Antibody substitutions against a Methyloceanibacter SPOR domain-containing protein

A tryptophan on a helix, with arginines close by, marks the site where an antibody Fv is modelled on this SPOR domain-containing protein from Methyloceanibacter. All structures and binding outcomes here are computational estimates, and none has been measured.

Target sequence: MAEPATETEETQEPAEIAALDPVTLPPAANDGSTRYGIEIGSVAKRDELRPLWREYLTKHAALVAGLQPRRVRAPDNRWRLIAGPFANAQDAEGACSLFKRAERPCAATVYAGDAL

Starting Fv: VH: EVQLQQSGPELVKPGASVKMSCKASGYTFTNLLMNWVKQSHGKSLEWIGRIVDDFDVEFYNQKFKGKATLTVDKSSRTAHMELRSLTSADSALYFCVRPPPFSSGKGDYWGQGTTVTVSS VL: DILLTQSPAILSVSPGERVSFSCRASQSVGLLLHWYQQRTNGSPRLVIKYATTSVSGIPSRFSGSGSGTDFTLSINSVESEDIADYYCQQVLSDPPTFGGGTKLEIK

Structure prediction before any mutation:
């Protein structure tokens, strides 16, 4: 997974779990080889990710059913919670519309990072 | 292919306890979320609770707190439900259910059910 | 708890007819509603998830519509294998709850 962005807009999300900027998605060259995910949270400290995922499992289980969590260090030194995988960007975006109707943050992104 | 294999039927006396099992076969996983559902008289469906491997998550429908206890044995990939202080109202068909994966077109997986009959 | 009311209790139709099953929620559940089919002596199986999403292995004659509080499951040309009980389930709020079911019969 490549992170070339030397001069990036490392602008922080307005809220801890605010909507995430879709500019992190790679250009759509999806022939089925790129795996997608959804970013469903951003926290300041790494050890806050497992409690956030537990909250999803306890209060929003249907939104995360069958998904596996990943952690990604963002350029702004925050930690992002990524859930997936999804086979294509449309599925990830469809999931995000359900999250947003449930008033939960979501942005489609690449399914990257380490197991939580 | 995921399959959920539940333990066989139980005929028990009032006041006893029963512990039933649900074994997931198929390879995938660390984040096993398992629901349990009661079906009374072949119609009424009630959610009992959920347990998630690896995150110490277990939640119960308030109606079943004190009645049901959910556990997971990670080494055998087997979920268990214990029902205690059984009465005739507990006679029912009990299912373990892995909820539908959000990320694919696949459905959920239901075990075949474990029948509990509490004889007077 | 969110109450789901299914109507009618029994649908009786001829093969090839279109049928619709109704599920009404006591408060909005967005799209977090599933539809299940349960044949006699069988386990429930998911036929539509998240209100409108198709499930692999389920015939294309099944479709779902609605959001919020009003939901519909439709079979556009009923076949004899569709004889079953049909349930809706909301999964927005714990405890997830089921409707009381609608029995589909073939005349």
């Amino acid at each position: 997974m490549a992170e070339p962005a030397t001069e990036t807009e490392e602008t922080q999300e307005p809220a801890e779990i605010a909507a995430l900027d879709p500019v992190t998605l790679p250009p759509a060259a999806n022939d089925g080889s790129t795996r997608y995910g959804i970013e469903i949270g951003s926290v300041a400290k790494r050890d806050e990710l497992r409690p956030l995922w537990r909250e999803y499992l306890t209060k929003h289980a249907a939104l995360v059913a069958g998904l596996q969590p990943r952690r990604v260090r963002a350029p702004d030194n925050r930690w992002r919670l990524i859930a997936g995988p999804f086979a294509n960007a449309q599925d990830a975006e469809g999931a995000c519309s359900l999250f947003k109707r449930a008033e939960r943050p979501c942005a489609a992104t690449v399914y990257a990072g380490d197991a939580l | 292919e995921v399959q959920l294999q539940q333990s066989g039927p139980e005929l028990v006396k009032p006041g006893a306890s029963v512990k039933m099992s649900c074994k997931a076969s198929g390879y995938t996983f660390t984040n096993l979320l398992m629901n349990w559902v009661k079906q009374s008289h072949g119609k009424s469906l009630e959610w009992i609770g959920r347990i998630v491997d690896d995150f110490d998550v277990e939640f119960y429908n308030q109606k079943f707190k004190g009645k049901a206890t959910l556990t997971v044995d990670k080494s055998s990939r087997t979920a268990h439900m214990e029902l205690r202080s059984l009465t005739s109202a507990d006679s029912a068909l009990y299912f373990c259910v892995r909820p539908p994966p959000f990320s694919s077109g696949k459905g959920d997986y239901w075990g075949q059910g474990t029948t509990v009959t509490v004889s007077s | 708890d969110i109450l789901l009311t299914q109507s009618p209790a029994i649908l009786s139709v001829s093969p090839g007819e279109r049928v619709s099953f109704s599920c009404r929620a006591s408060q909005s559940v967005g799209l977090l509603l599933h539809w299940y089919q349960q044949r006699t002596n069988g386990s429930p199986r998911l036929v539509i998830k998240y209100a409108t999403t198709s499930v692999s292995g389920i015939p294309s004659r099944f479709s779902g519509s609605g959001s919020g509080t009003d939901f519909t499951l439709s079979i556009n040309s009923v076949e004899s294998e569709d004889i079953a009980d049909y349930y809706c389930q909301q999964v927005l709020s714990d405890p997830p709850t089921f409707g009381g079911g609608t029995k589909l019969e073939i005349k």

HC and LC denote the antibody's heavy and light chains, each numbered sequentially. Every mutant is made from and compared with the current lead, initially the starting Fv.

Mutant 1. Is predicted binding worse or better with HC D56R, V57F and F102W? Result: Far worse. In the lead, HC D56 and V57 meet the helix around target R54, while HC F102 in CDR-H3 sits in a hydrophobic pocket lined by target L63, L67, F86, A95, L98 and F99. The mutant cannot be placed reliably. Extra bulk or a positive charge near target R54 may be responsible, but no substitution can be singled out.

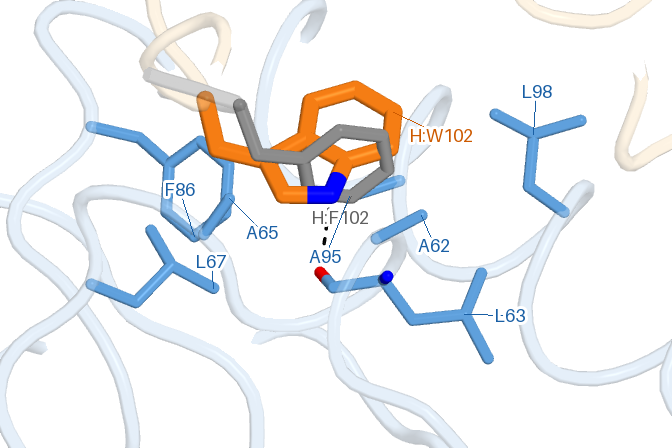
HC F102W near target L63, F86 and L98, with the old side chain gray, the new one orange and target residues blue. Each close-up shows one of several predicted models, with close polar atoms joined by dashes; the text goes by what most predictions agree on, which may be fewer bonds.

Mutant 2. Does LC G30Y render the binder less effective in the prediction? Result: No, about equally effective. The CDR-L1 glycine has no lasting contact, whereas tyrosine rests against target R101 and A102. Added contact here apparently counts for little, and the lead stands.

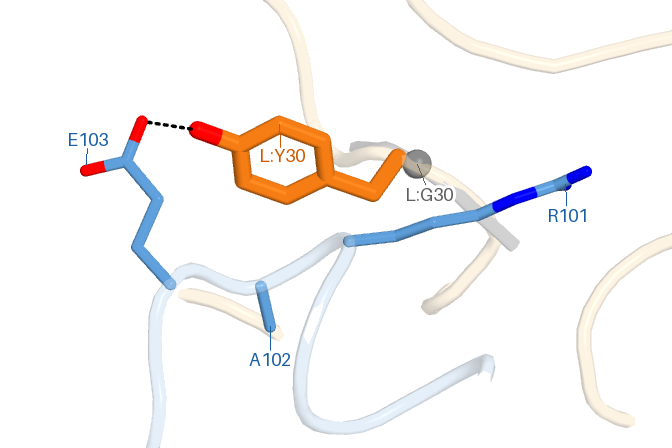
LC G30Y beside target R101, A102 and E103.

Mutant 3. Say we engineered HC D54N and F55M into the binder. Predicted gain, loss, or no real change? Result: Loss. HC F55 in CDR-H2 lies against target R50, W53, L57 and L116, but methionine keeps only target R50 and W53. Both positions also lose backbone hydrogen bonds to the helix. A flexible chain may fill this spot less well than a ring, though the asparagine could contribute.

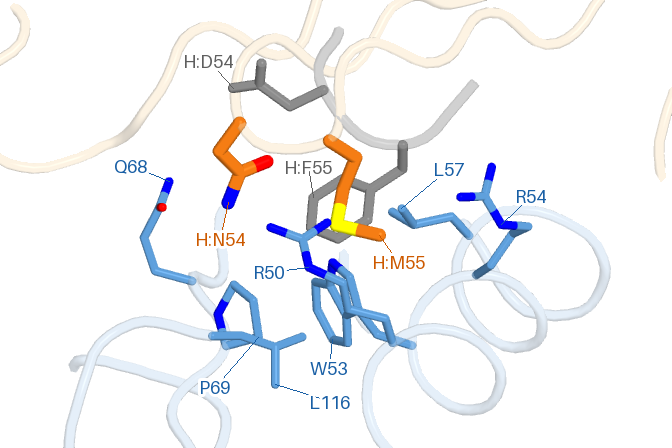
HC F55M and D54N near target R50, W53, R54 and L57.

Mutant 4. Characterise the predicted binding outcome of HC V57E with LC L31M and L32G. Result: Greatly impaired binding. The original side chains cover target R54, L57 and T58 (HC V57), L98 and R101 (LC L31), and L63 (LC L32). No dependable binding geometry emerges, possibly because nonpolar packing is disturbed on both chains at once.

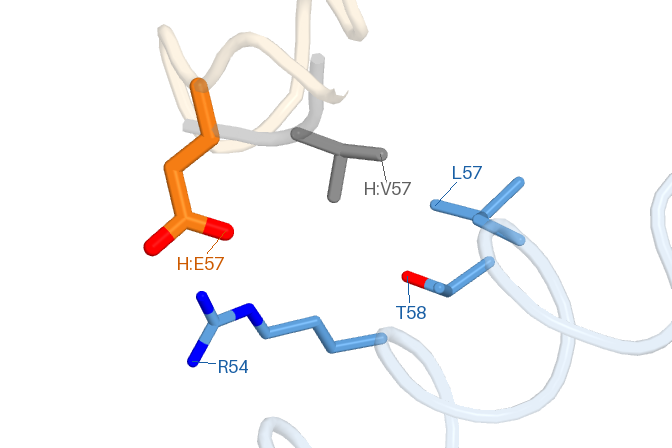
HC V57E beside target R54, L57 and T58.

Mutant 5. Is modelled binding worse or better with HC L33G, HC V57I and LC L31V? Result: Neither; about unchanged. HC L33 only grazes the target to begin with. HC I57 keeps target R54 and L57, and LC V31 keeps target L98 but gives up R101. Conservative hydrophobic swaps seem tolerated, and new CDR-H1 contacts along target A65 to L67 may offset the losses.

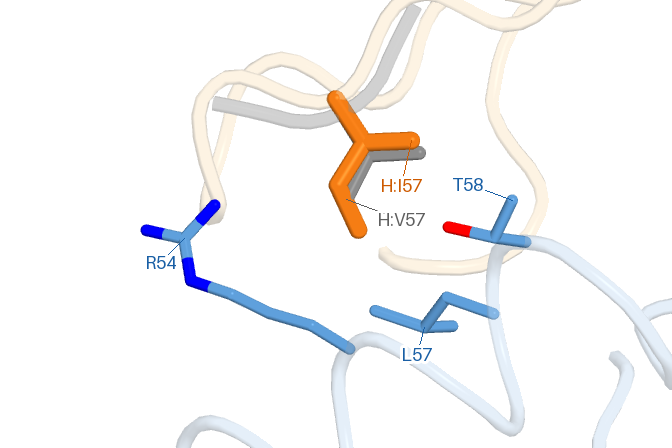
HC V57I beside target R54, L57 and T58.

Mutant 6. Is HC F55Q expected to make the binder less effective? Result: Yes, far less effective. With this substitution alone, the model finds no convincing placement. Polar glutamine presumably cannot replace the ring's packing against target W53, L57 and L116.

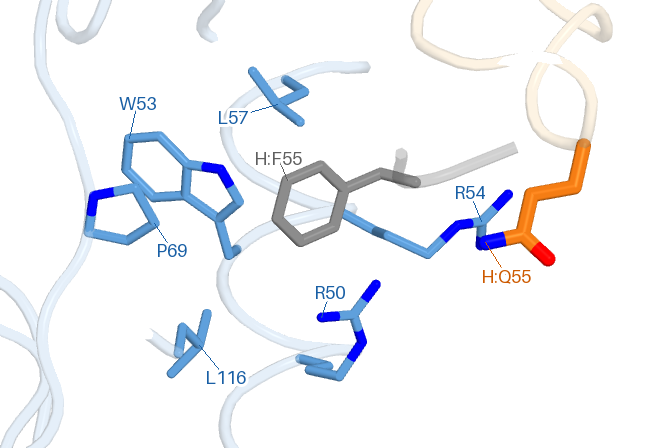
HC F55Q, laid onto the earlier design's pose, near target R50, W53, L57 and L116.

Mutant 7. Say we introduced HC R50Y. Gain, loss, or no real change in computed binding? Result: No real change. The CDR-H2 arginine hydrogen-bonds to the backbone of target L57 and T58 and leans on target A61. Tyrosine keeps only the bond to target L57, while HC D54 gains a salt bridge to target R50, which may compensate.

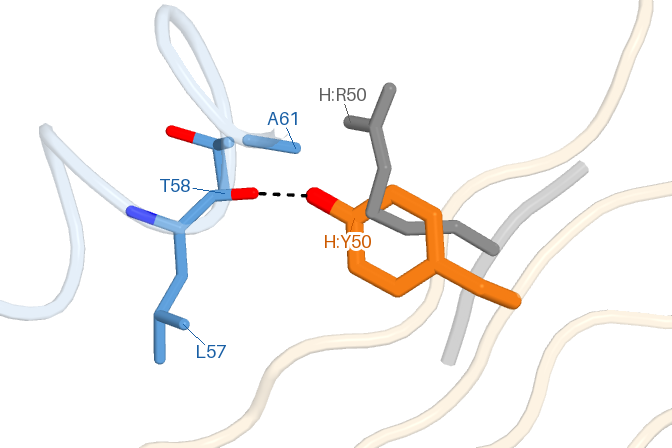
HC R50Y near target L57, T58 and A61.

Mutant 8. Characterise the modelled outcome of HC F102L with LC G30S. Result: Greatly improved binding, and both substitutions enter the current lead. Leucine retains the backbone hydrogen bond to target A65 and packs against target L63 and A95, dropping the ring's other pocket contacts. LC S30 merely brushes target R101. An aliphatic side chain may fit the pocket more comfortably, but the contacts do not explain the gain, and neither substitution is tested alone.

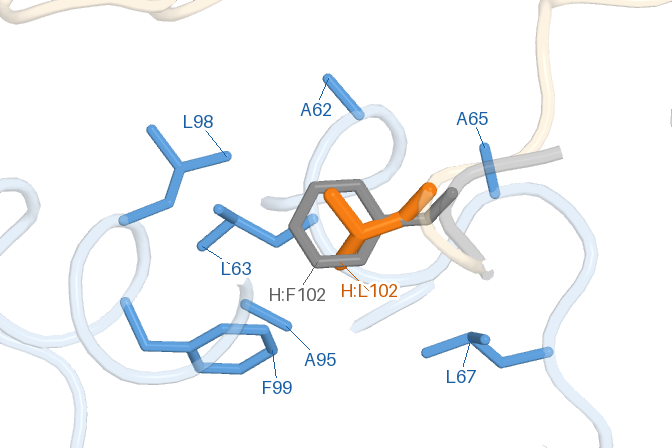
HC F102L among target L63, A65, A95 and L98.

Mutant 9. Is predicted binding worse or better with HC P100I and LC L31Y? Result: Far worse. HC position 100 skims target A65 either way. LC Y31 keeps target R101 but loses the leucine's contact with target L98, and the hydrogen bond from framework LC S67 to target R101 disappears. Lost hydrophobic packing or a looser CDR-H3 without its proline could account for the drop.

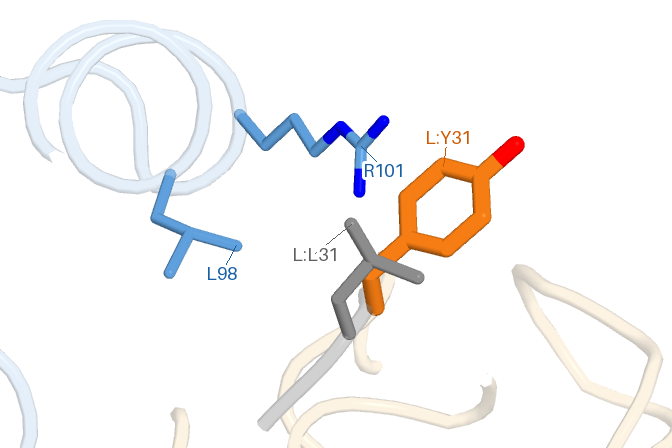
LC L31Y beside target L98 and R101.

Mutant 10. Do HC F29M and P99K render the binder less effective in the model? Result: Yes, far less effective. HC position 29 stays off the target, and the lysine only grazes target A65 and G66. Elsewhere, HC L102 loses target L63 and LC Y50 loses its packing on target A62, suggesting an indirect disturbance of the loops.

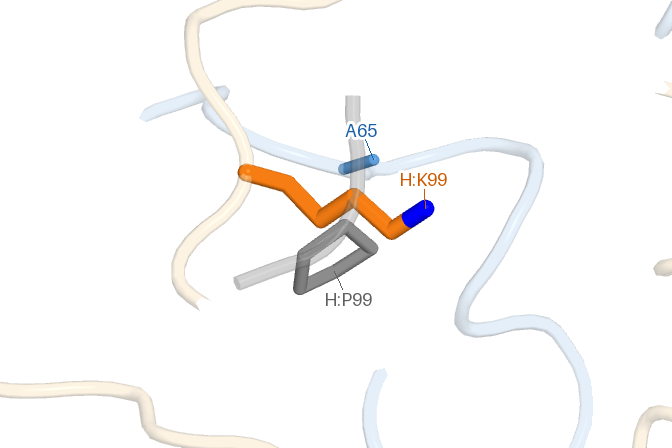
HC P99K near target A65.

Mutant 11. Say we engineered in HC P99D. Predicted gain, loss, or no real change? Result: No real change. Aspartate, like proline, makes only glancing contact with target A65, and losing the LC S67 hydrogen bond has no evident cost. The proline appears dispensable, so the previous drop more likely reflects the lysine or HC F29M.

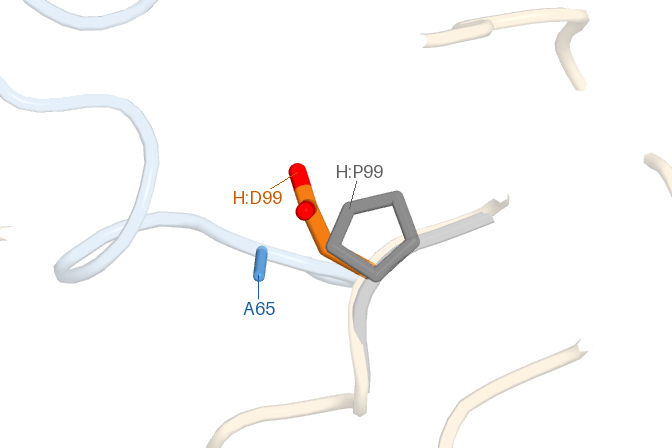
HC P99D near target A65.

Mutant 12. Characterise the computed outcome of HC D54G with HC L102F. Result: Greatly impaired binding. Glycine makes a backbone hydrogen bond to target R50, which the lead's aspartate hardly reaches. The restored phenylalanine keeps the bond to target A65 but trades target L63 for L98. This fits a pocket that prefers aliphatic side chains, although glycine may also loosen CDR-H2.

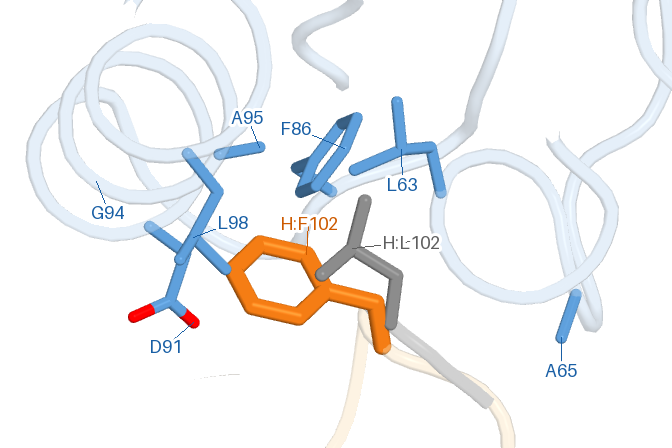
HC L102F among target L63, A65, F86, A95 and L98.

Mutant 13. Is predicted binding worse or better with HC L33E? Result: Better, and it joins the current lead. The CDR-H1 leucine skims target L57, and glutamate has no persistent target contact. HC F55 gains target P69, while HC R50 loses its bond to target T58. Since glycine here brings no gain in mutant 5, glutamate may help position neighbouring loops, but the contacts leave the cause unclear.

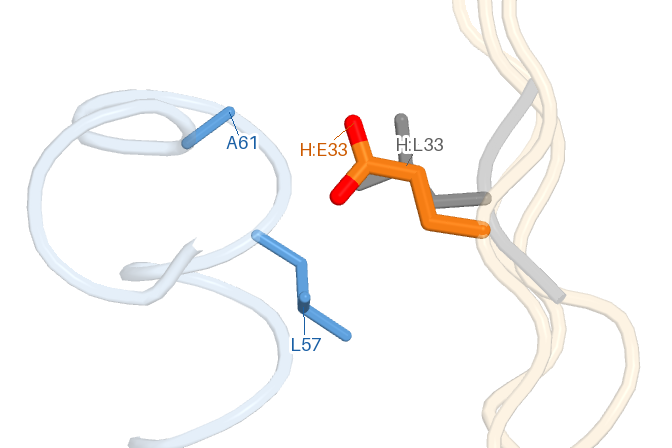
HC L33E near target L57 and A61.

Mutant 14. Are HC F55W, HC L102I and LC P95L expected to make the binder less effective? Result: No, more effective, and all three are carried forward. Tryptophan keeps the phenylalanine's contacts and adds packing against target R54 and L116. Isoleucine adds target L67 and L98 while preserving the bond to target A65. LC position 95 remains off the target. Fuller packing at both hydrophobic spots is a plausible cause, though the credit cannot be divided.

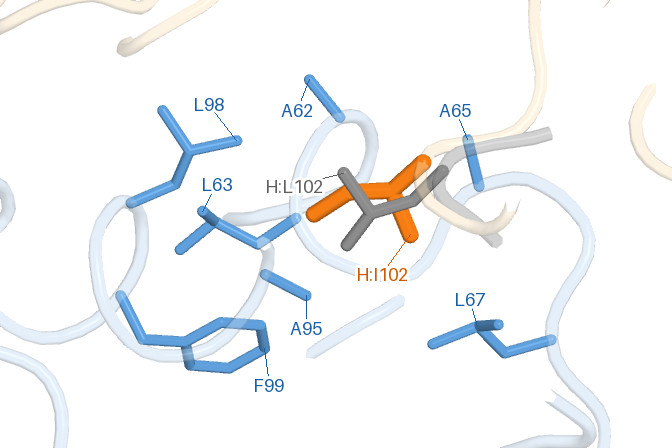
HC L102I among target L63, A65, L67, A95 and L98.

Mutant 15. Say we added HC V52P with LC L92Y and S93T. Gain, loss, or no real change in modelled binding? Result: No real change. Proline meets target L57 as valine does. Old and new CDR-L3 residues alike only brush target K59, and LC position 92 also target A102, so they seem peripheral. The lead stands.

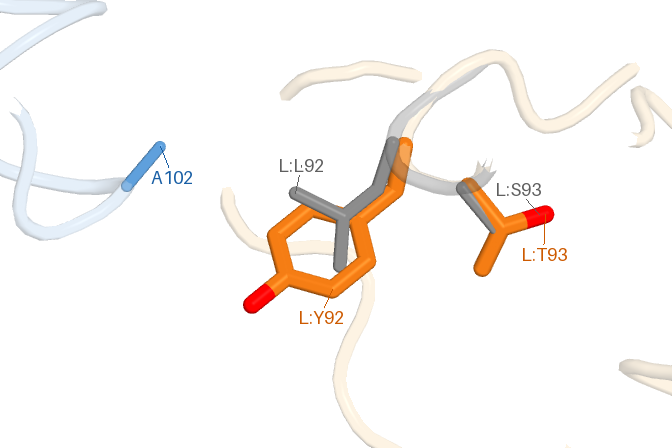
LC L92Y and S93T near target A102.

Mutant 16. Characterise the predicted outcome of LC L31H with LC V91I. Result: Essentially unchanged binding. Histidine retains packing on target L98 and R101 and adds a hydrogen bond to the latter, while isoleucine meets target A62 as valine does. The new bond may be too exposed to matter, and neither substitution is kept.

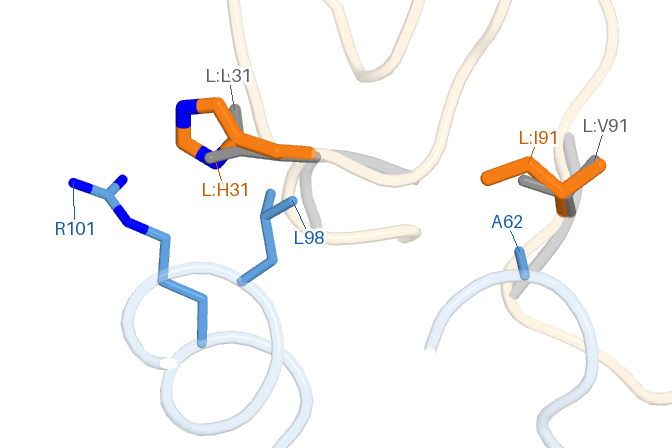
LC L31H and V91I near target A62, L98 and R101.

The best design overall is mutant 14, carrying HC L33E, F55W and F102I with LC G30S and P95L. It is predicted to bind far better than the starting Fv, with a confidently modelled interface.

Final Fv: VH: EVQLQQSGPELVKPGASVKMSCKASGYTFTNLEMNWVKQSHGKSLEWIGRIVDDWDVEFYNQKFKGKATLTVDKSSRTAHMELRSLTSADSALYFCVRPPPISSGKGDYWGQGTTVTVSS VL: DILLTQSPAILSVSPGERVSFSCRASQSVSLLLHWYQQRTNGSPRLVIKYATTSVSGIPSRFSGSGSGTDFTLSINSVESEDIADYYCQQVLSDLPTFGGGTKLEIK

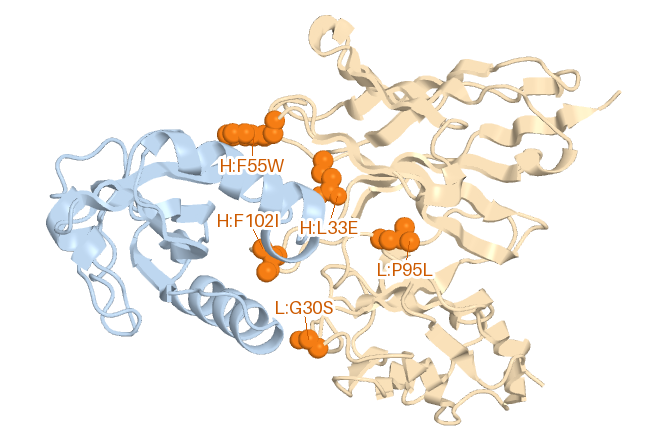
The final complex, with the target pale blue, the binder pale orange and side chains that differ from the start as orange spheres.

The predictions favor a binder anchored at two hydrophobic spots. HC position 55 suits a large aromatic side chain spanning target R50, W53, L57, P69 and L116. HC position 102 appears to suit leucine or isoleucine against target L63 and A95, with its backbone bonded to target A65. Around these anchors, the favored designs keep a branched hydrophobic residue at HC position 57, LC L32 on target L63, a modest side chain at LC position 31 touching target L98, and glutamate at HC position 33.

The predictions argue most directly against glutamine at HC position 55. On the weaker evidence of combined substitutions, they also disfavor aromatics at HC position 102, glutamate at HC position 57, lysine at HC position 99 and tyrosine at LC position 31. Extra contacts around target R101 and A102 offer little predicted benefit.